Biochemist: The target is a PqqD family protein, with this sequence: MKYTKEQIEEWKRKHGDLFEITVEGKGCILHRPTRQDLSYVSVLKDPIKMSETMLNQLWVVGDEEIKTDDSLFLAAIQKMQEVLEVKEAEIKKL

The starting minibinder is: SVEEIIEVAEKEFRQMFRKLDRRLKRAKSGRERRRIRREARQLKKFERWMFRELERLRREEEEERQ

Predicted starting complex, target first:
């Protein structure tokens, strides 16, 4: 773990829910989209720009190569979408 | 409001899918058609993800008003 519990708790307080993505040994921490993030992205007219902007909007900390290397970026976008699906399944717990 | 964001997103995705459909109709090879269909599938995944988040936020707004 690269980060202290104190850092994680500070980021949770500032951003809300956090989740970690690992792609080919590189990692980052993202936060769940806010209303403002979704509003900002929804007016973009290009799918690649939308994905790129969303990753940047949700970014808390991580290996910058994920944002600049095309292979890592595409994998991160896919993982970002999958993480939210897992959270949906856990919501069904009582 | 989240409803306004949903309306905008619906319009923008509709336009993007129309552009992909036009490209598919004009494609000259099977390789090009497969590429365009792959792009459409990826866009559909992103769309589903965005609307799931927007629906979550809509429900939160409604709960706050009650």

Structural biologist: All the structures and binding outcomes here are computed predictions rather than measurements.

Biochemist: What does E61Y, in the binder's second helix, do?

Structural biologist: It ranks far lower than the starting design. E61 forms a salt bridge with target R35, which a neutral tyrosine cannot replace. That loss may be the cause, but the variant cannot be placed reliably on the target, so its contacts are unknown.

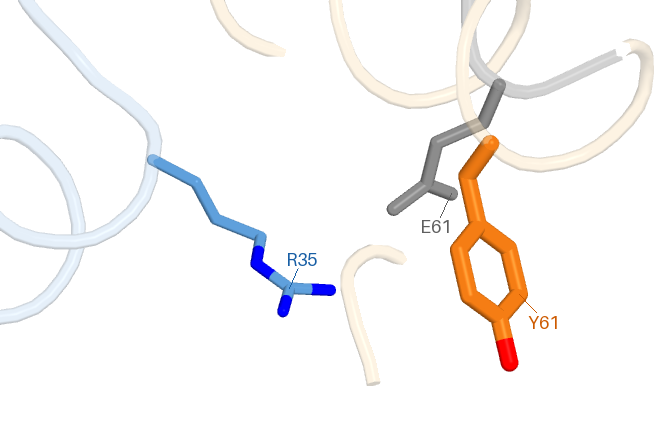
E61Y near target R35, with the old side chain gray, the new one orange and target residues blue. Each close-up shows one of several predicted models, with close polar atoms joined by dashes; the text goes by what most predictions agree on, which may be fewer bonds.

Biochemist: And E12I, in the first helix?

Structural biologist: This is predicted to destabilize the complex greatly, so the starting design stays. E12 pairs with the positive charge of target K45, while the isoleucine variant has no trustworthy binding arrangement. A branched, nonpolar side chain may be poorly suited to this polar spot.

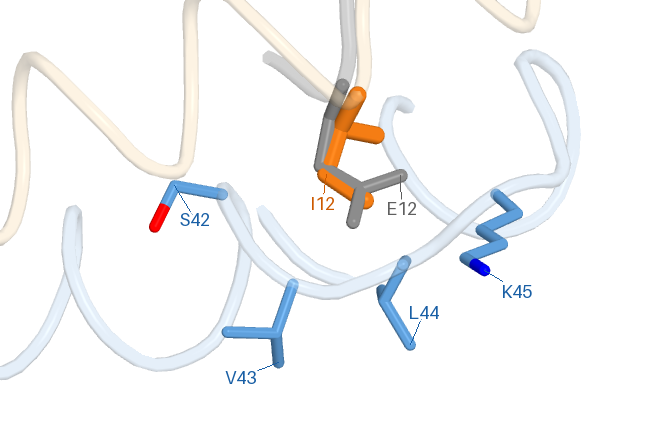
E12I with target S42, V43, L44 and K45.

Biochemist: How does M50F, in the binder's second helix, fare?

Structural biologist: It ranks far higher and becomes the running best. The methionine lies against target L38, V41, S42 and M50. Phenylalanine keeps the first three and exchanges target M50 for M54. Its broad, rigid ring probably fills this largely hydrophobic patch better than a flexible chain does.

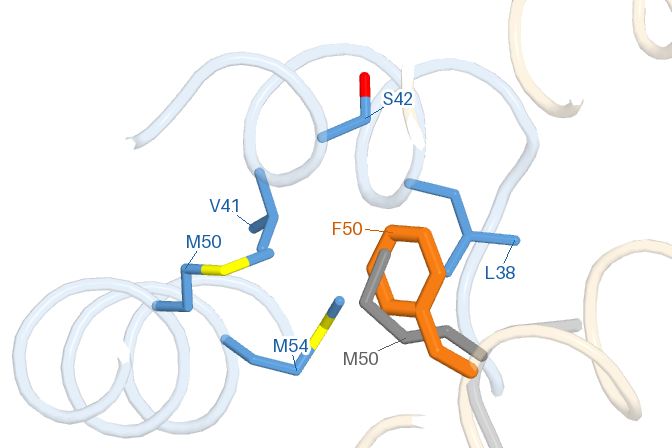
Binder M50F among target L38, V41, S42, M50 and M54.

Biochemist: What happens with E12N on that background?

Structural biologist: It is expected to enhance affinity and is carried forward with M50F. The salt bridge goes, but asparagine rests against target K45 and hydrogen-bonds to the backbone of target S42. Binder V8 also gains contact with target V43. Taken with the isoleucine result, this suggests that polarity matters more here than charge, although the two substitutions have different backgrounds.

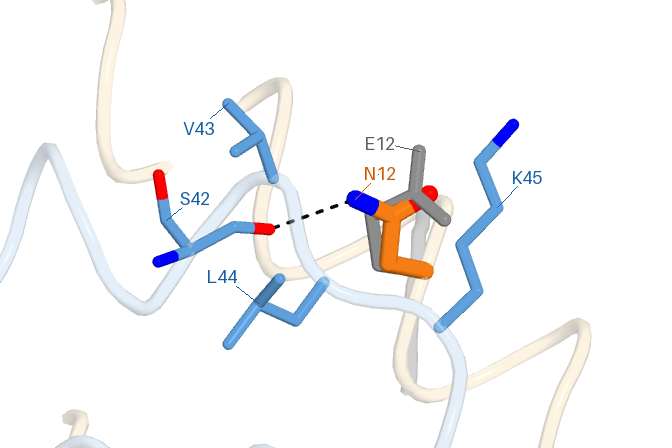
E12N beside target S42, V43, L44 and K45.

Biochemist: What about V8T, a turn earlier in that helix?

Structural biologist: The ranking is about the same, and V8 stays. Both side chains sit against target S42 and V43. Threonine has nearly the shape of valine, which may explain the tolerance. A salt bridge appears between binder R52 and target E85, without evident benefit.

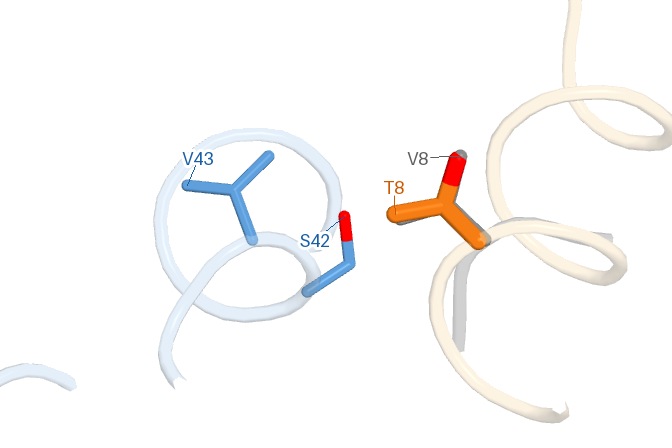
V8T next to target S42 and V43.

Biochemist: The next step is W49M, in the second helix. What is the result?

Structural biologist: It is predicted to stabilize the complex, and joins M50F and E12N in the running best. Tryptophan touches target P33, M54, L58, M80 and L84, whereas methionine meets M54, Q81 and L84. Binder F46 now reaches target V41, while binder E53 loses target L38. The smaller, flexible chain may let the neighboring rings settle better, so a wider reach need not mean a better fit.

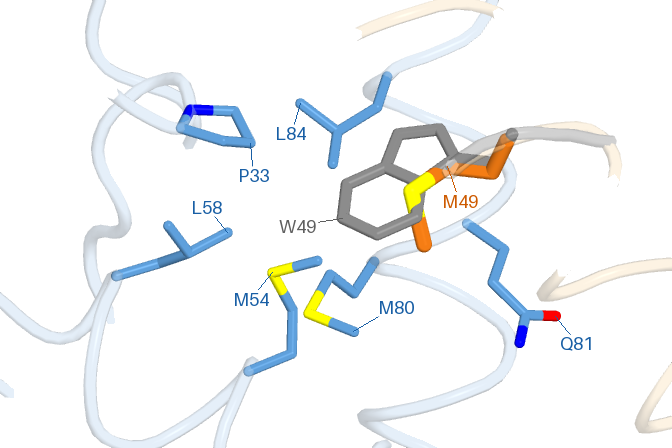
W49M with target P33, M54, L58, M80, Q81 and L84.

Biochemist: How does F50L compare?

Structural biologist: It ranks lower, so F50 is retained. The ring sits firmly against target L38, V41, S42 and M54, but leucine only grazes these and target M50. Binder V8 also loses target S42, and a new hydrogen bond from binder R52 to the backbone of target E85 does not compensate. Leucine seems too small for the patch.

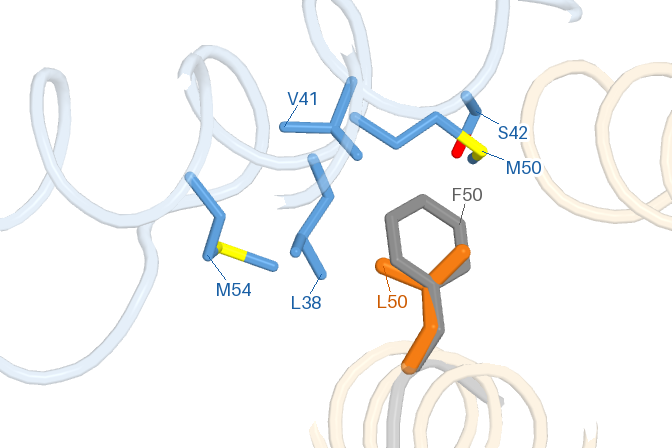
F50L facing target L38, V41, S42, M50 and M54.

Biochemist: And F13Y, in the first helix?

Structural biologist: That is expected to reduce affinity and is left out. Either ring contacts target M50, but with tyrosine, binder V8 loses target S42 and binder F50 loses target M54. Accommodating the added hydroxyl may shift the surrounding packing.

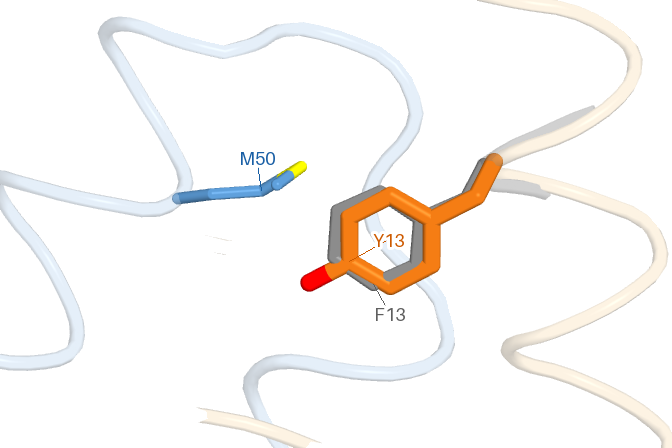
F13Y alongside target M50.

Biochemist: What comes of R52K, in the second helix?

Structural biologist: Predicted affinity is essentially unchanged, and R52 remains. Both residues lie against target E85. Each is long and positively charged, so arginine's particular head group appears unnecessary here.

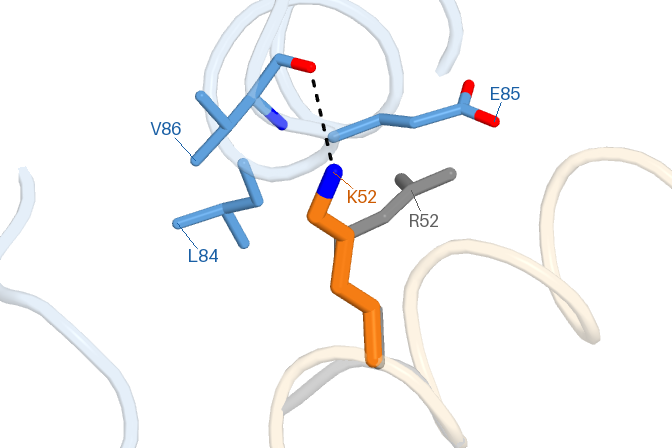
R52K near target L84, E85 and V86.

Biochemist: What does F46Y do in the same helix?

Structural biologist: It is predicted to destabilize the complex strongly. F46 nestles among target V41, M50, S51, M54 and Q81. Tyrosine hydrogen-bonds to the backbone of target M50 but gives up V41 and M54, and binder M49 separates from target M54 and Q81. The hydroxyl probably displaces the ring, costing more in packing than the bond returns. F46 stays.

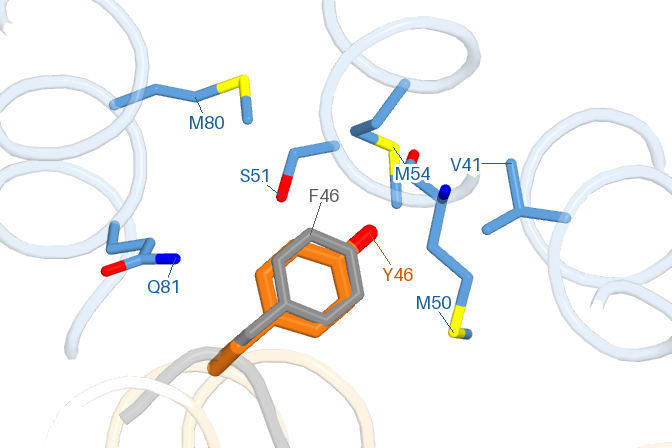
F46Y amid target V41, M50, S51, M54, M80 and Q81.

Biochemist: And L57W, farther along that helix?

Structural biologist: It ranks about level with the running best and is not adopted. Both side chains contact target R35 and L38. Binder R59 and E60 gain salt bridges to target E88 and R35, respectively, and binder E53 regains target L38. However, binder V2, V8 and M49 lose target R35, S42 and M54, respectively. The gains and losses may cancel.

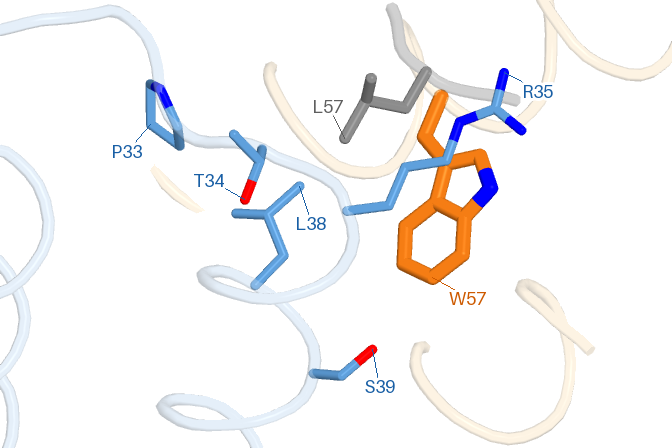
L57W with target P33, T34, R35, L38 and S39.

Biochemist: How does F46I turn out?

Structural biologist: A large reduction in affinity is expected, so phenylalanine stays again. Isoleucine loses the ring's contacts with target V41, M50, S51, M54 and Q81, and meets only P47. It seems too short to fill the site. Together with tyrosine, it points to a need for a large ring without a polar tip.

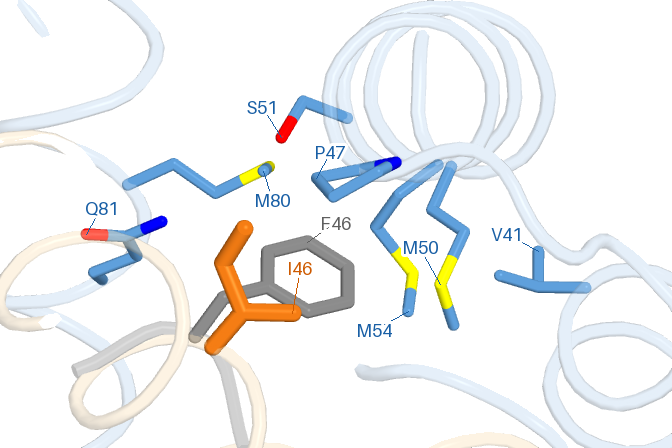
F46I with target V41, P47, M50, S51, M54, M80 and Q81.

Biochemist: What about the binder's own K45, in the second helix, with K45R?

Structural biologist: The ranking hardly moves, and lysine is kept. It only brushes target Q78 and Q81, while arginine makes a salt bridge with target E82. Such a pair may add little where water competes for both charges.

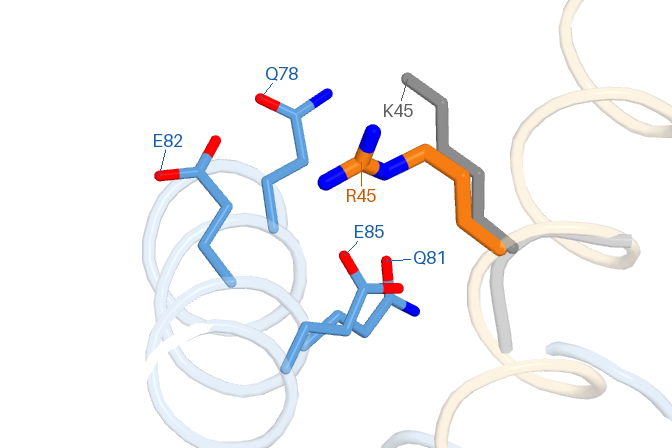
Binder K45R near target Q78, Q81, E82 and E85.

Biochemist: What is the prediction for F50I?

Structural biologist: It ranks lower than the running best. Isoleucine makes only glancing contact with target L38, V41, S42 and M54, which phenylalanine covers well. Binder E53 picks up target L38, but binder V8 loses target S42. As with leucine, being hydrophobic seems insufficient without the ring's breadth.

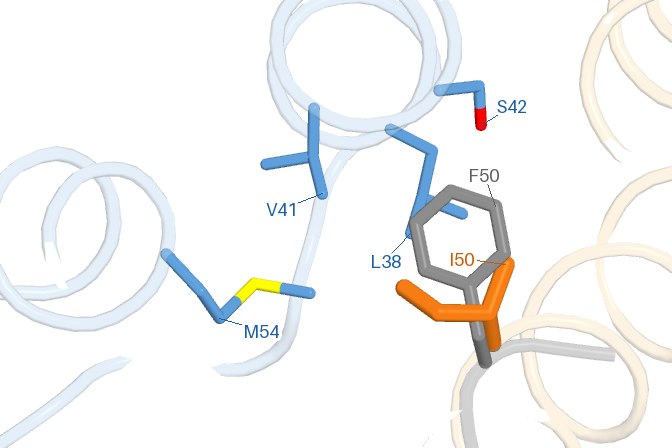
F50I opposite target L38, V41, S42 and M54.

Biochemist: And Q15E, in the first helix?

Structural biologist: The predicted stability of the complex is much the same, so Q15 stays. Glutamine scarcely reaches target K45, and glutamate makes no consistent contact with the target. The position is probably too peripheral for a complementary charge to help.

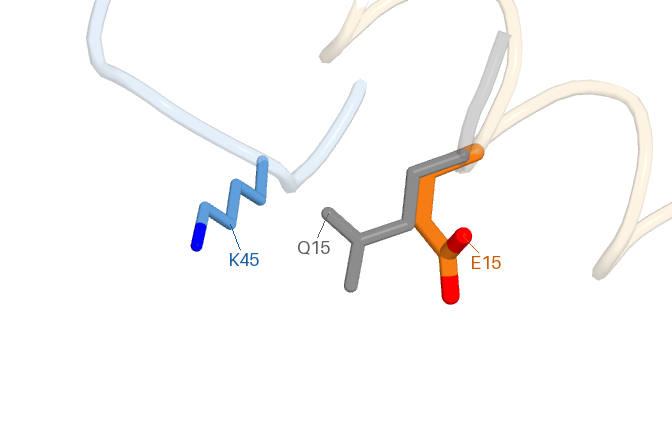
Q15E with target K45.

Biochemist: Where does V8Y land?

Structural biologist: It ranks lower and is set aside. Tyrosine keeps valine's contacts with target S42 and V43 and adds a hydrogen bond to target K45. Binder N12 gains a hydrogen bond to the backbone of target L44 but stops resting against K45, and binder M16 loses target D46. Since threonine is tolerated, the likelier problem is bulk that disturbs the neighbors.

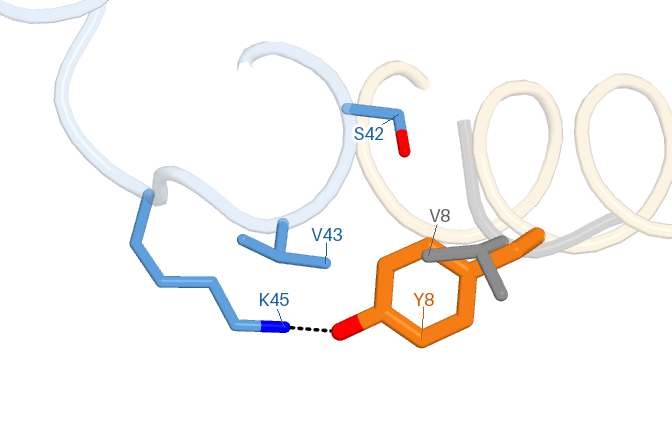
V8Y beside target S42, V43 and K45.

Biochemist: What does the substitution I5L do, early in the first helix?

Structural biologist: It is expected to reduce affinity, so I5 remains. Both isomers touch target R35 and S39, so their own contacts do not explain the result. Binder V8 loses target S42, which may mean that the different branching nudges the helix.

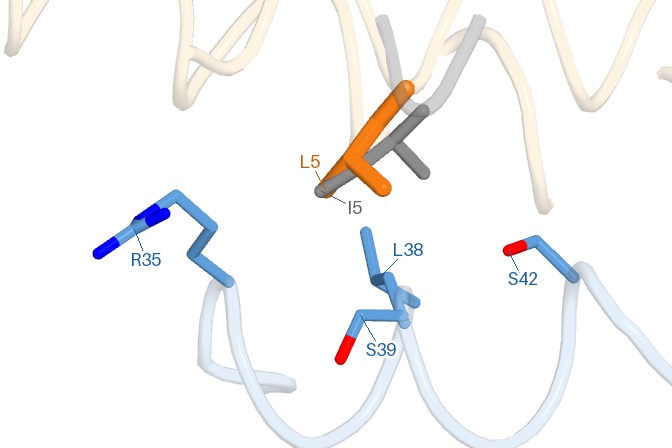
I5L near target R35, L38, S39 and S42.

Biochemist: And M16Y, in the same helix?

Structural biologist: It is predicted to destabilize the complex markedly and is not kept. Methionine runs along target K45, D46, P47 and M50. Tyrosine loses D46, while binder N12 loses its packing against target K45 and binder F46 loses target V41. A rigid ring probably cannot follow this surface as a flexible chain can.

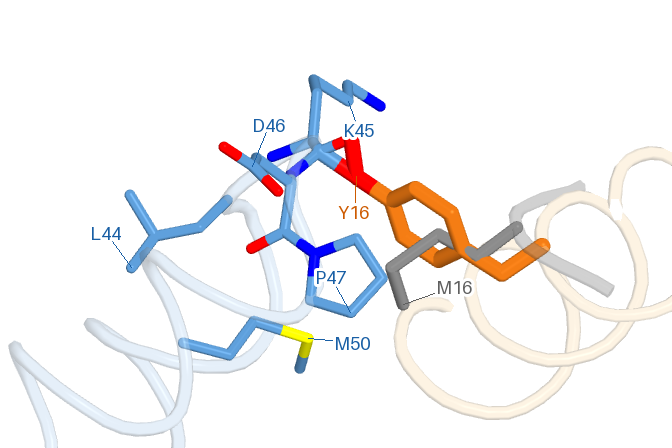
M16Y with target L44, K45, D46, P47 and M50.

Biochemist: Which design is best overall?

Structural biologist: The one carrying E12N, W49M and M50F. It ranks far higher than the start, and its interface is predicted with confidence. Its sequence is: SVEEIIEVAEKNFRQMFRKLDRRLKRAKSGRERRRIRREARQLKKFERMFFRELERLRREEEEERQ

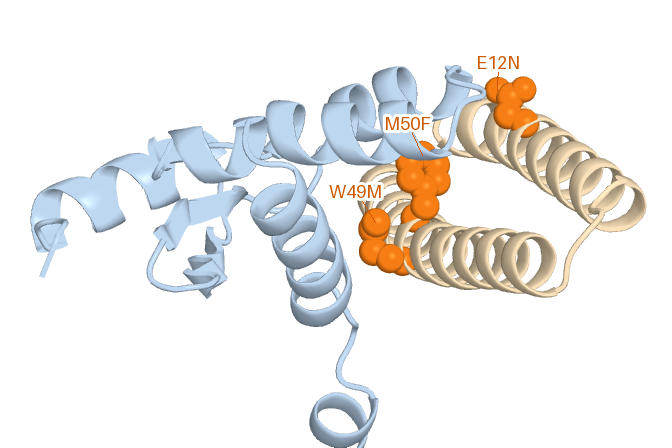
The whole final complex, with the target pale blue, the binder pale orange and the side chains changed by E12N, W49M and M50F as orange spheres.

Biochemist: So what does this target want from a binder?

Structural biologist: The predictions favor a closely fitted hydrophobic center. Phenylalanines at binder positions 46 and 50 together cover target L38, V41, M50 and M54, with methionine preferred to tryptophan at binder position 49. On the first helix, they favor isoleucine at 5, a small side chain at 8, phenylalanine at 13 and flexible methionine at 16. Position 12 does best with asparagine, hydrogen-bonded to the backbone of target S42.

Toward the edge, binder E53 pairs with target R32, though no substitution tests it. Glutamate is favored over tyrosine at binder position 61, although its initial salt bridge is not among the final contacts. Binder positions 15, 45, 52 and 57 tolerate the substitutions tried, without gain.

In the binder, the predictions argue against tyrosine at 8, 13, 16 or 46, isoleucine at 12, and smaller aliphatic side chains in place of the central rings. An added hydrogen bond or salt bridge brings no predicted advantage in these steps when that central packing is given up for it.